# Designing a minibinder against a restriction endonuclease S subunit

The target is subunit S of a restriction endonuclease from the Terrabacteria group, or possibly one domain of it. The binding site spans an exposed strand near its N-terminus, a hydrophobic patch and some polar loops.

Target sequence: MAGEWKRYQVATLIESGALVVGDGYRAKNSELTSSGLPFARVSNINAGFFFKDADYFPEENLRLVGNKVSQPGDVVFTSKGTVGRFGFVSSDTPRFVYSPQLCFLALGGSSTD

The 63-residue starting binder has two helices joined by an acidic loop, followed by a strand: SRRILRLIQRAAGEKAPELAKEIKKEYGFDDDDDDDDDESELMKLLKQRMKEELTVEVKDDDE

Folding the sequences together gives this model.
Amino acid sequence: MAGEWKRYQVATLIESGALVVGDGYRAKNSELTSSGLPFARVSNINAGFFFKDADYFPEENLRLVGNKVSQPGDVVFTSKGTVGRFGFVSSDTPRFVYSPQLCFLALGGSSTD
Amino acid sequence: SRRILRLIQRAAGEKAPELAKEIKKEYGFDDDDDDDDDESELMKLLKQRMKEELTVEVKDDDE
């Protein structure tokens, strides 16, 4: 068996900015629409991401949500509903806005400073 | 390094729901009704626990 298990403190990586932990954008109902980027909730995570009955957030307002928009490589987890649920945002997953029901871990910055 | 960061990221994501379950049990949160305020408080506590205590183990098999 090659390789060794190594332990890492996540706090150190968050403090340095190598990992970014965040939660979703608390949108008012008046901010949600029927088109744009999906506004992802726990119900949209079930063996992957699916948005057939999702609320949507308009693209023209995306600057309001800051970094609470998904990008490929994000790891998504929930604290509500089905405990232990976790999702991985692939390059095939459409961009979506995180709702407050979701938390995410993103890789910070590029590897080139 | 980026490979290692991604392994750490995934391990942390897998542990975070377990932490959330522990916090819910410790503070008596429930999934009944009007959970928005409770959920905000839960997420705040979860983020704090991740920043304070979360250690993950990953297998580094480079070489």

Every structure and outcome here is a model's prediction, untested by experiment. Each variant is compared with the template, the best design so far. Mutations are always in the binder, and target residues are identified as such.

## The strand and the helices beside it

Ala20 rests on target Ser79, Leu54 on target Val10, and Lys59 on target Gly3 and Trp5. Is predicted binding better after Ala20 to Val, Leu54 to Gly and Lys59 to Tyr? Better, yes, and this becomes the template. Val20 reaches target Phe77 and Val83, Gly54 keeps the backbone hydrogen bond to target Val10, and Tyr59 adds packing on target Glu4 and a bond to the backbone of target Gly3. The extra packing may help, though credit is shared.

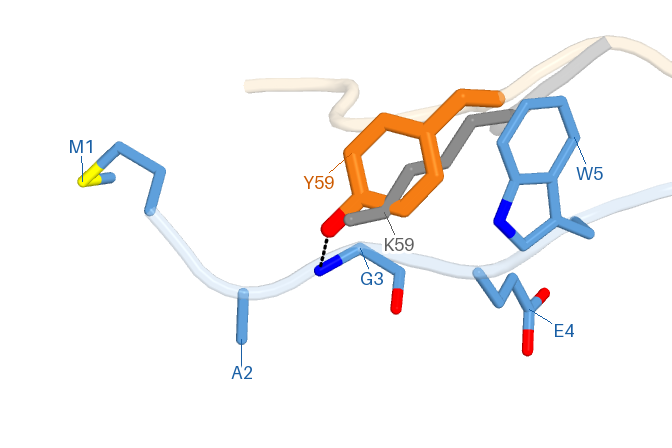
Lys59 to Tyr beside target Gly3, Glu4 and Trp5, with the old side chain gray, the new one orange and the target blue. Dashes in these pictures mark polar contacts in a single prediction; the text counts only contacts that most of the models share.

Arg6 and Gln9 hydrogen-bond to the backbone of target Gly73, Lys51 touches target Ile14, and Tyr59 lies on target Trp5. Would dropping the variant with Arg6 to Tyr, Gln9 to Tyr, Lys51 to Met and Tyr59 to Ser mean missing a better binder? No, predicted binding declines sharply. No reliable placement emerges, so we can only suspect crowding by the two new rings.

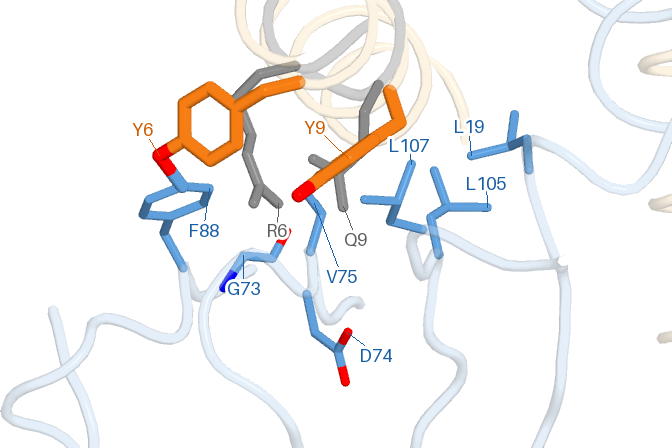
Gln9 to Tyr and Arg6 to Tyr near target Leu19, Gly73, Val75 and Leu107.

Ala16 packs against target Phe77, and Glu57 forms a salt bridge with target Arg7. Do Ala16 to Ser and Glu57 to Arg make a stronger or weaker binder? Much weaker, the model says, and it cannot settle on a pose. A hydroxyl against a hydrophobic ring could be costly, as could facing positive charges.

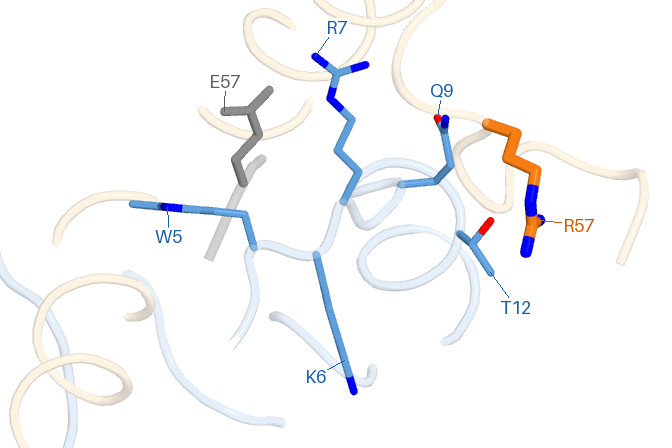
Glu57 to Arg, laid onto the template's pose, near target Trp5 and Arg7.

## The hydrophobic patch and its polar rim

Gly13 grazes target Val75 and Leu105, Glu14 has no stable partner, Lys24 bonds to the backbone of target Ser79, and Glu39 pairs with target Arg26. Is binding better after Gly13 to Leu, Glu14 to Asp, Lys24 to Ala and Glu39 to Ile? No, it is predicted to be far worse, with no dependable pose. Leucine may not fit where glycine sat, and two polar side-chain interactions are removed too.

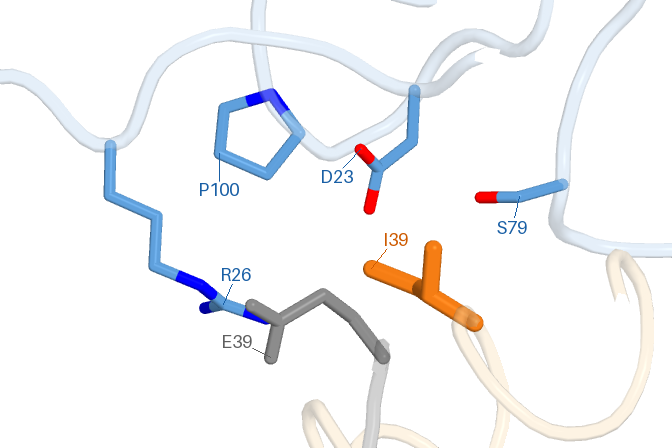
Glu39 to Ile near target Asp23, Arg26, Ser79 and Pro100.

Glu39 still pairs with target Arg26, Leu42 skims target Ser79, Met43 covers target Val21 and Cys103, and Asp60 pairs with target Lys6. Can we drop the combination of Glu39 to Ser, Leu42 to Glu, Met43 to Arg and Asp60 to Trp without missing a better binder? Yes, computed binding falls steeply. The binder shifts, Arg43 leaves target Val21 for the backbone of target Pro100, and the first helix loses its grip on target Tyr8. Putting charges on a hydrophobic face is a plausible cause.

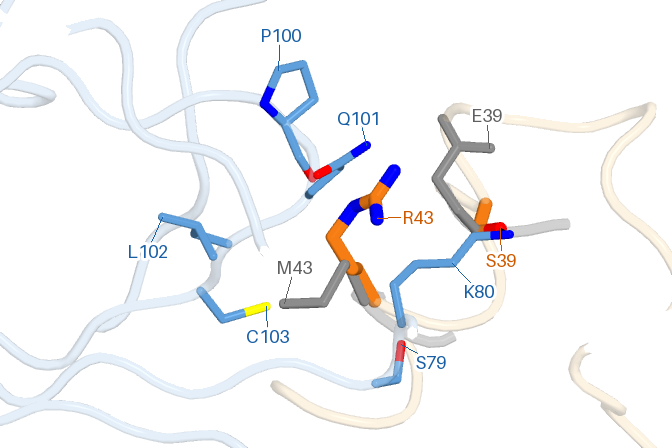
Met43 to Arg and Glu39 to Ser near target Lys80, Pro100 and Cys103, with the old binder laid onto the new pose.

Asp31 brushes target Lys80 and Gly81, while Val56 pairs its backbone with target Tyr8 and packs on target Val10. Is the variant with Asp31 to Gln and Val56 to Tyr stronger or weaker? Far weaker in the prediction, and its placement is uncertain. Valine suits a strand, and a bulky ring here may obstruct the pairing.

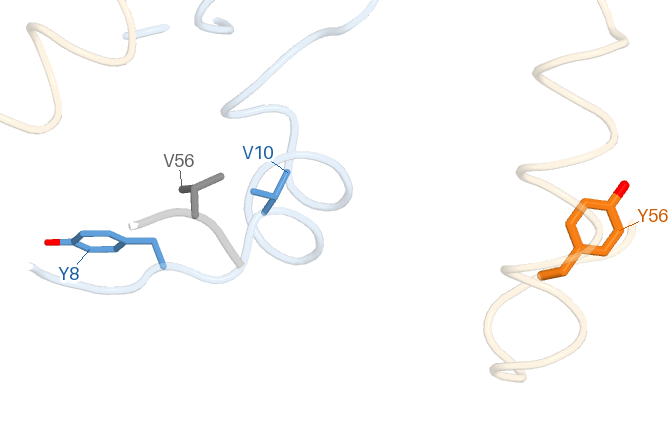
Val56 to Tyr, laid onto the template's pose, beside target Tyr8 and Val10.

Arg10 touches target Phe88, Pro17 target Gly84, and Asp36 target Arg26, while Met43 spans target Val21, Gly22, Asp23 and Cys103. Does binding improve after Arg10 to Ile, Pro17 to Ser, Asp36 to Pro and Met43 to Phe? It does in the model, and all four join the template. Ile10 and Phe43 keep their partners, Ser17 makes only light contact, and Pro36 trades a salt bridge for a backbone hydrogen bond to target Arg26. Phenylalanine may fill its site better, and moving proline from mid-helix to a helix start may steady the fold.

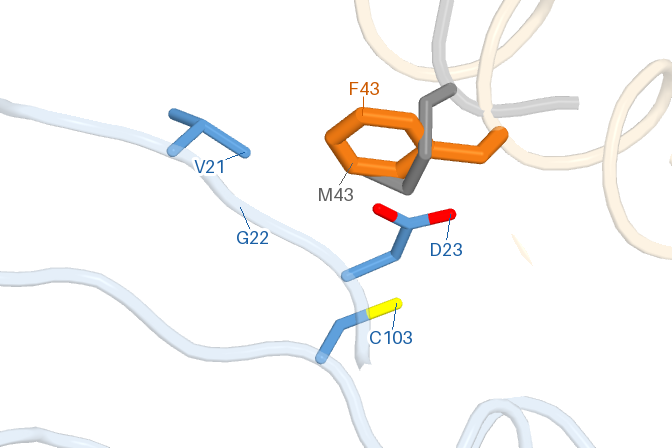
Met43 to Phe against target Val21, Gly22, Asp23 and Cys103.

## Along the first helix and out to the edges

Ile4 leans on target Tyr8, and Lys21 on target Val83. Would skipping Ile4 to Val with Lys21 to Ser cost us a better binder? No, it is expected to bind about the same, so the template stays. Val4 still reaches the ring and Ser21 loosens its contact, suggesting that neither position needs its full length.

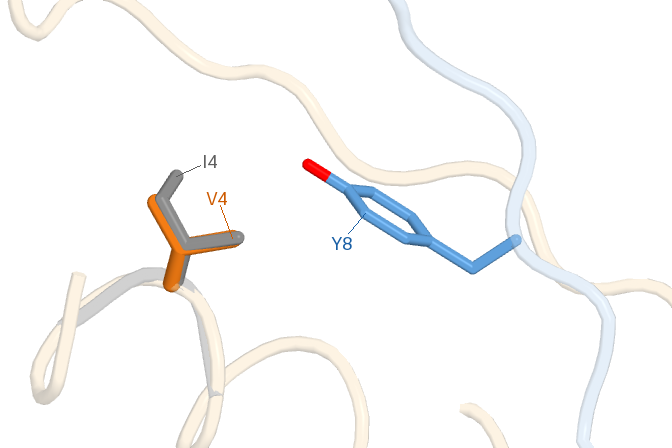
Ile4 to Val beside target Tyr8.

Ala12 only just reaches target Val10, Leu19 and Leu105, and Gly13 sits lightly over target Val75 and Phe86. Do Ala12 to Thr and Gly13 to Ala strengthen or weaken binding? They strengthen it in the prediction, and both are kept. Each now packs on the residues just named. Small additions probably fill gaps that the earlier leucine at 13 may have overfilled, and alanine also favors a helix more than glycine does.

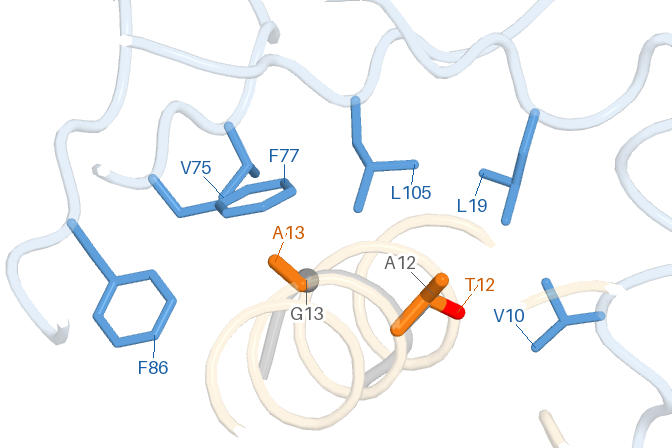
Gly13 to Ala and Ala12 to Thr among target Val10, Leu19, Val75, Phe86 and Leu105.

Lys21 contacts target Val83, Ser40 grazes target Arg26, Asp60 pairs with target Lys6, and Asp62 is free. Is binding better after Lys21 to Arg, Ser40 to Pro, Asp60 to Val and Asp62 to Ala? Not better; the prediction is essentially unchanged, and none is kept. Arg21 bonds to the backbone of target Val83, and Ala62 touches target Ala2. Val60 loses the salt bridge but retains backbone pairing with target Glu4, which may matter more.

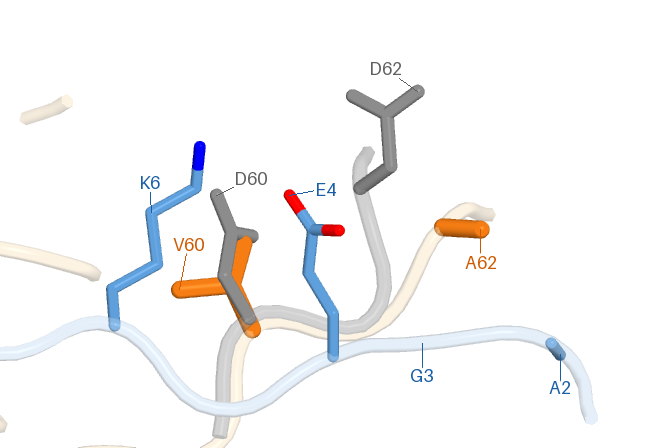
Asp60 to Val and Asp62 to Ala near target Ala2, Glu4 and Lys6.

Ile4 now hardly meets target Tyr8, while Glu39 and Glu57 form salt bridges with target Lys80 and Arg7, respectively. Would we miss a better binder by dropping Ile4 to Arg, Glu39 to Tyr and Glu57 to Arg? No, modelled binding is about level, and the template stands. Arg4 packs on target Tyr8, and Tyr39 on target Lys80, Pro100 and Gln101. Arg57 is tolerated beside target Arg7, which makes Ala16 to Ser the likelier cause of the earlier loss.

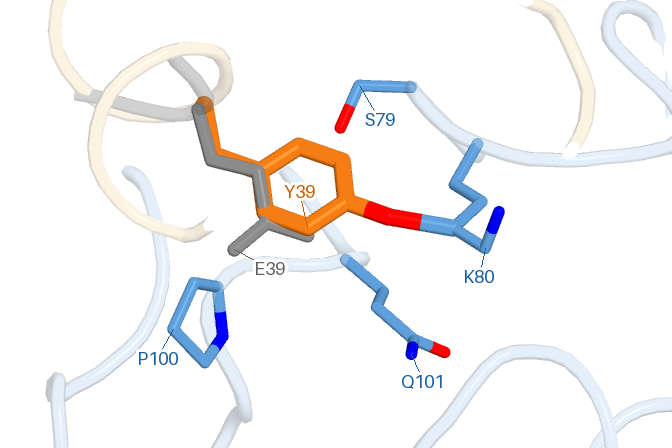
Glu39 to Tyr near target Lys80, Pro100 and Gln101.

Ser1 and Arg2 brush target Asp113, Ile10 skims target Phe88, and Tyr59 covers target Gly3, Glu4 and Trp5. Is the variant with Ser1 to Asp, Arg2 to Gln, Ile10 to Leu and Tyr59 to Val stronger or weaker? Weaker, by prediction. Leu10 packs on target Phe88, but Val59 loses target Glu4 and the N-terminus loses its light contacts. The missing ring may contribute, as may the more negative charge near target Asp113.

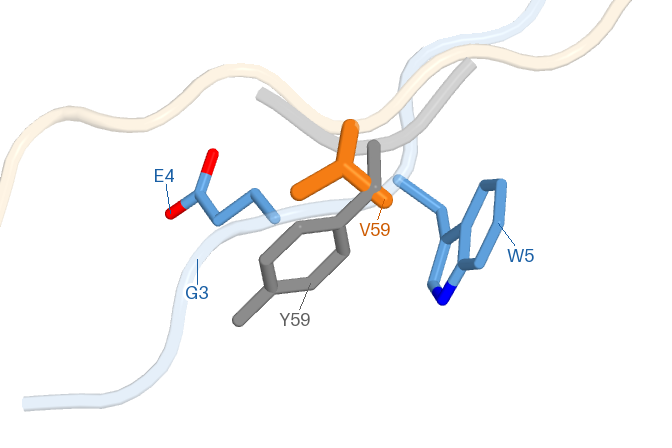
Tyr59 to Val beside target Gly3, Glu4 and Trp5.

## The central pockets and the acidic loop

Gln9 nestles among target Leu19, Val75 and Leu107, bonding to the backbones of target Gly73 and Leu105. Ser40 and Leu42 lightly touch target Arg26 and Ser79. Is binding better after Gln9 to Tyr, Ser40 to Tyr and Leu42 to Gln? No, the computed result is far worse. Tyr40 and Gln42 contribute little contact, while Tyr9 swings toward target Phe86 and Phe88, losing both bonds. Both variants carrying Tyr9 fare badly, suggesting that the ring does not fit.

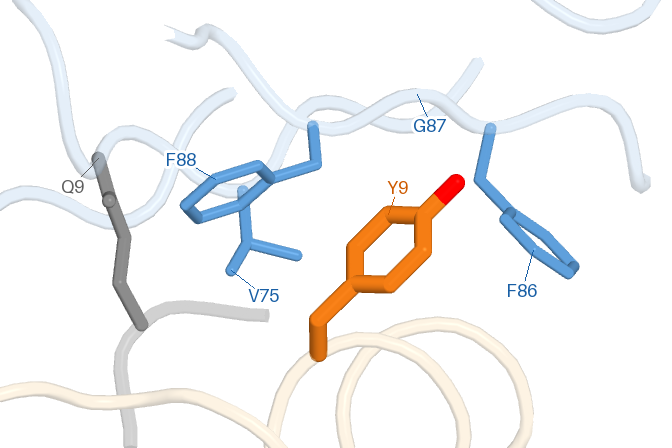
Gln9 to Tyr near target Val75, Phe86 and Phe88, with the old binder laid onto the new pose.

Ser1 grazes target Asp113, Val20 meets target Ser79 and Val83, Asp34 pairs with target Lys80, and Phe43 covers target Val21. Would discarding Ser1 to His, Val20 to Tyr, Asp34 to Glu and Phe43 to Tyr lose a better binder? No, predicted binding declines. His1 has no partner, and Glu34 keeps the salt bridge. Tyr20 reaches target Phe77 and Cys103, and Tyr43 bonds to the backbones of target Val21 and Gly22, but the second helix loses packing on target Val21 and Ile14. The tyrosines may crowd the interface despite their new contacts.

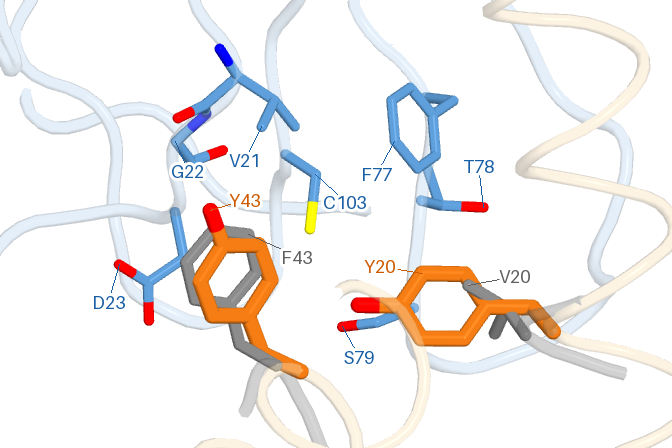
Phe43 to Tyr and Val20 to Tyr near target Val21, Gly22, Phe77 and Cys103.

Gln9 still bonds to target Gly73 and Leu105, and Asp38 has no regular partner. Do Gln9 to Ala and Asp38 to Glu give a stronger or weaker binder? Neither; it is predicted to be on par with the template, which stays. Ala9 loses both bonds and most of its packing, and Glu38 remains free. Tyrosine's apparent problem was therefore more likely bulk than lost bonds.

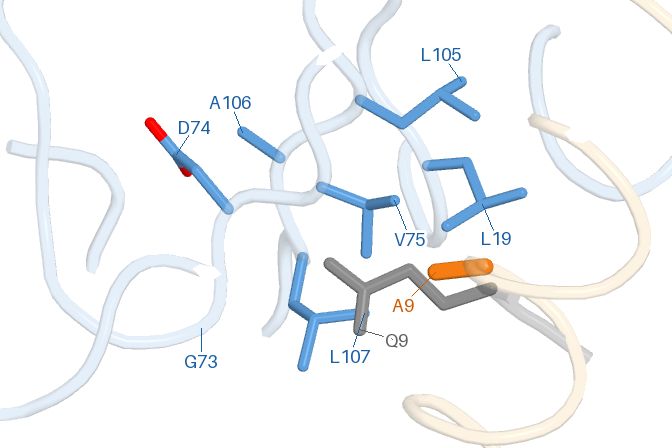
Gln9 to Ala near target Leu19, Gly73, Val75 and Leu105.

Glu14 skims target Phe86, Asp32 has no lasting contact, and Asp61 brushes target Gly3. Is binding better after Glu14 to Asp, Asp32 to Glu and Asp61 to Asn? It is about unchanged in the model, so we keep the template. All three remain marginal or free, as one might expect of conservative mutations at the periphery.

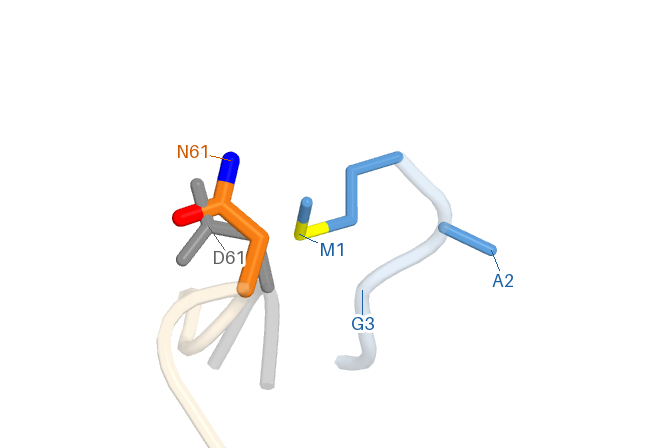
Asp61 to Asn near target Met1, Ala2 and Gly3.

Lys24 bonds to the backbone of target Ser79, Asp31 touches target Gly81, Glu39 pairs with target Lys80, and Thr55 grazes target Arg7. Would dropping Lys24 to His, Asp31 to Pro, Glu39 to Thr and Thr55 to Val mean missing a better binder? Yes, keep them; predicted binding improves. His24 retains its bond and packs on target Lys80, Pro31 makes a backbone bond with target Gly81, Thr39 hydrogen-bonds to target Arg26, and Val55 packs on target Arg7. A better-seated loop may outweigh the lost salt bridges to target Lys80.

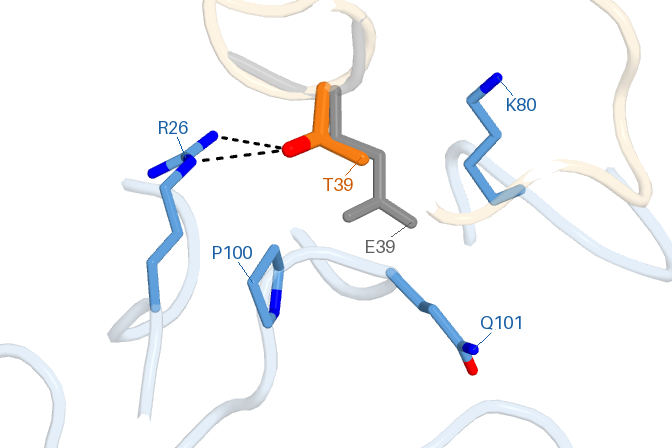
Glu39 to Thr near target Arg26, Lys80, Pro100 and Gln101.

## The whole interface

That variant is the best overall, with a confidently modelled interface and far better predicted binding than the start: SRRILRLIQIATAEKASELVKEIHKEYGFDPDDDDPDDTSELFKLLKQRMKEEGVVEVYDDDE

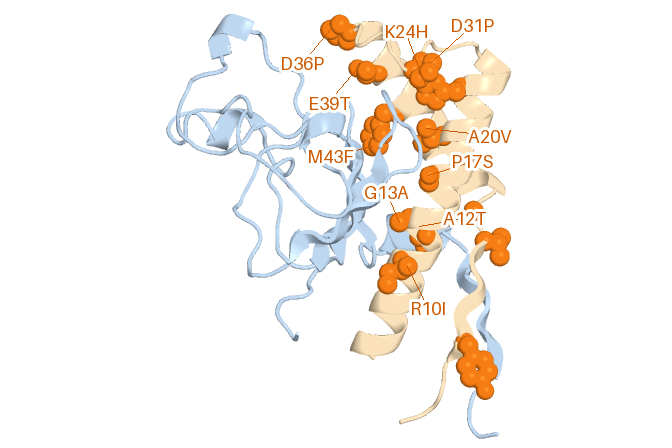
The final complex, with the target pale blue, the binder pale orange and side chains that differ from the start as orange spheres.

What does this target want? Since mutations came in groups, the lessons for single positions are inferences. The predictions favor a strand whose residues 54, 56, 58 and 60 pair with the backbones of target Val10, Tyr8, Lys6 and Glu4, with valine at 56 and an aromatic ring at 59.

Over the hydrophobic patch, they favor compact side chains on the first helix (Thr12, Ala13, Ala16 and Val20), and larger hydrophobic ones on the second (Phe43, Leu46 and Met50). Position 9 accepts glutamine or alanine. At the rim, His24, Pro31, Pro36 and Thr39 supply hydrogen bonds, while individual salt bridges appear dispensable.

The predictions argue against bulky residues at 9, 13, 20 and 56, serine at 16, and arginine or tyrosine at 43.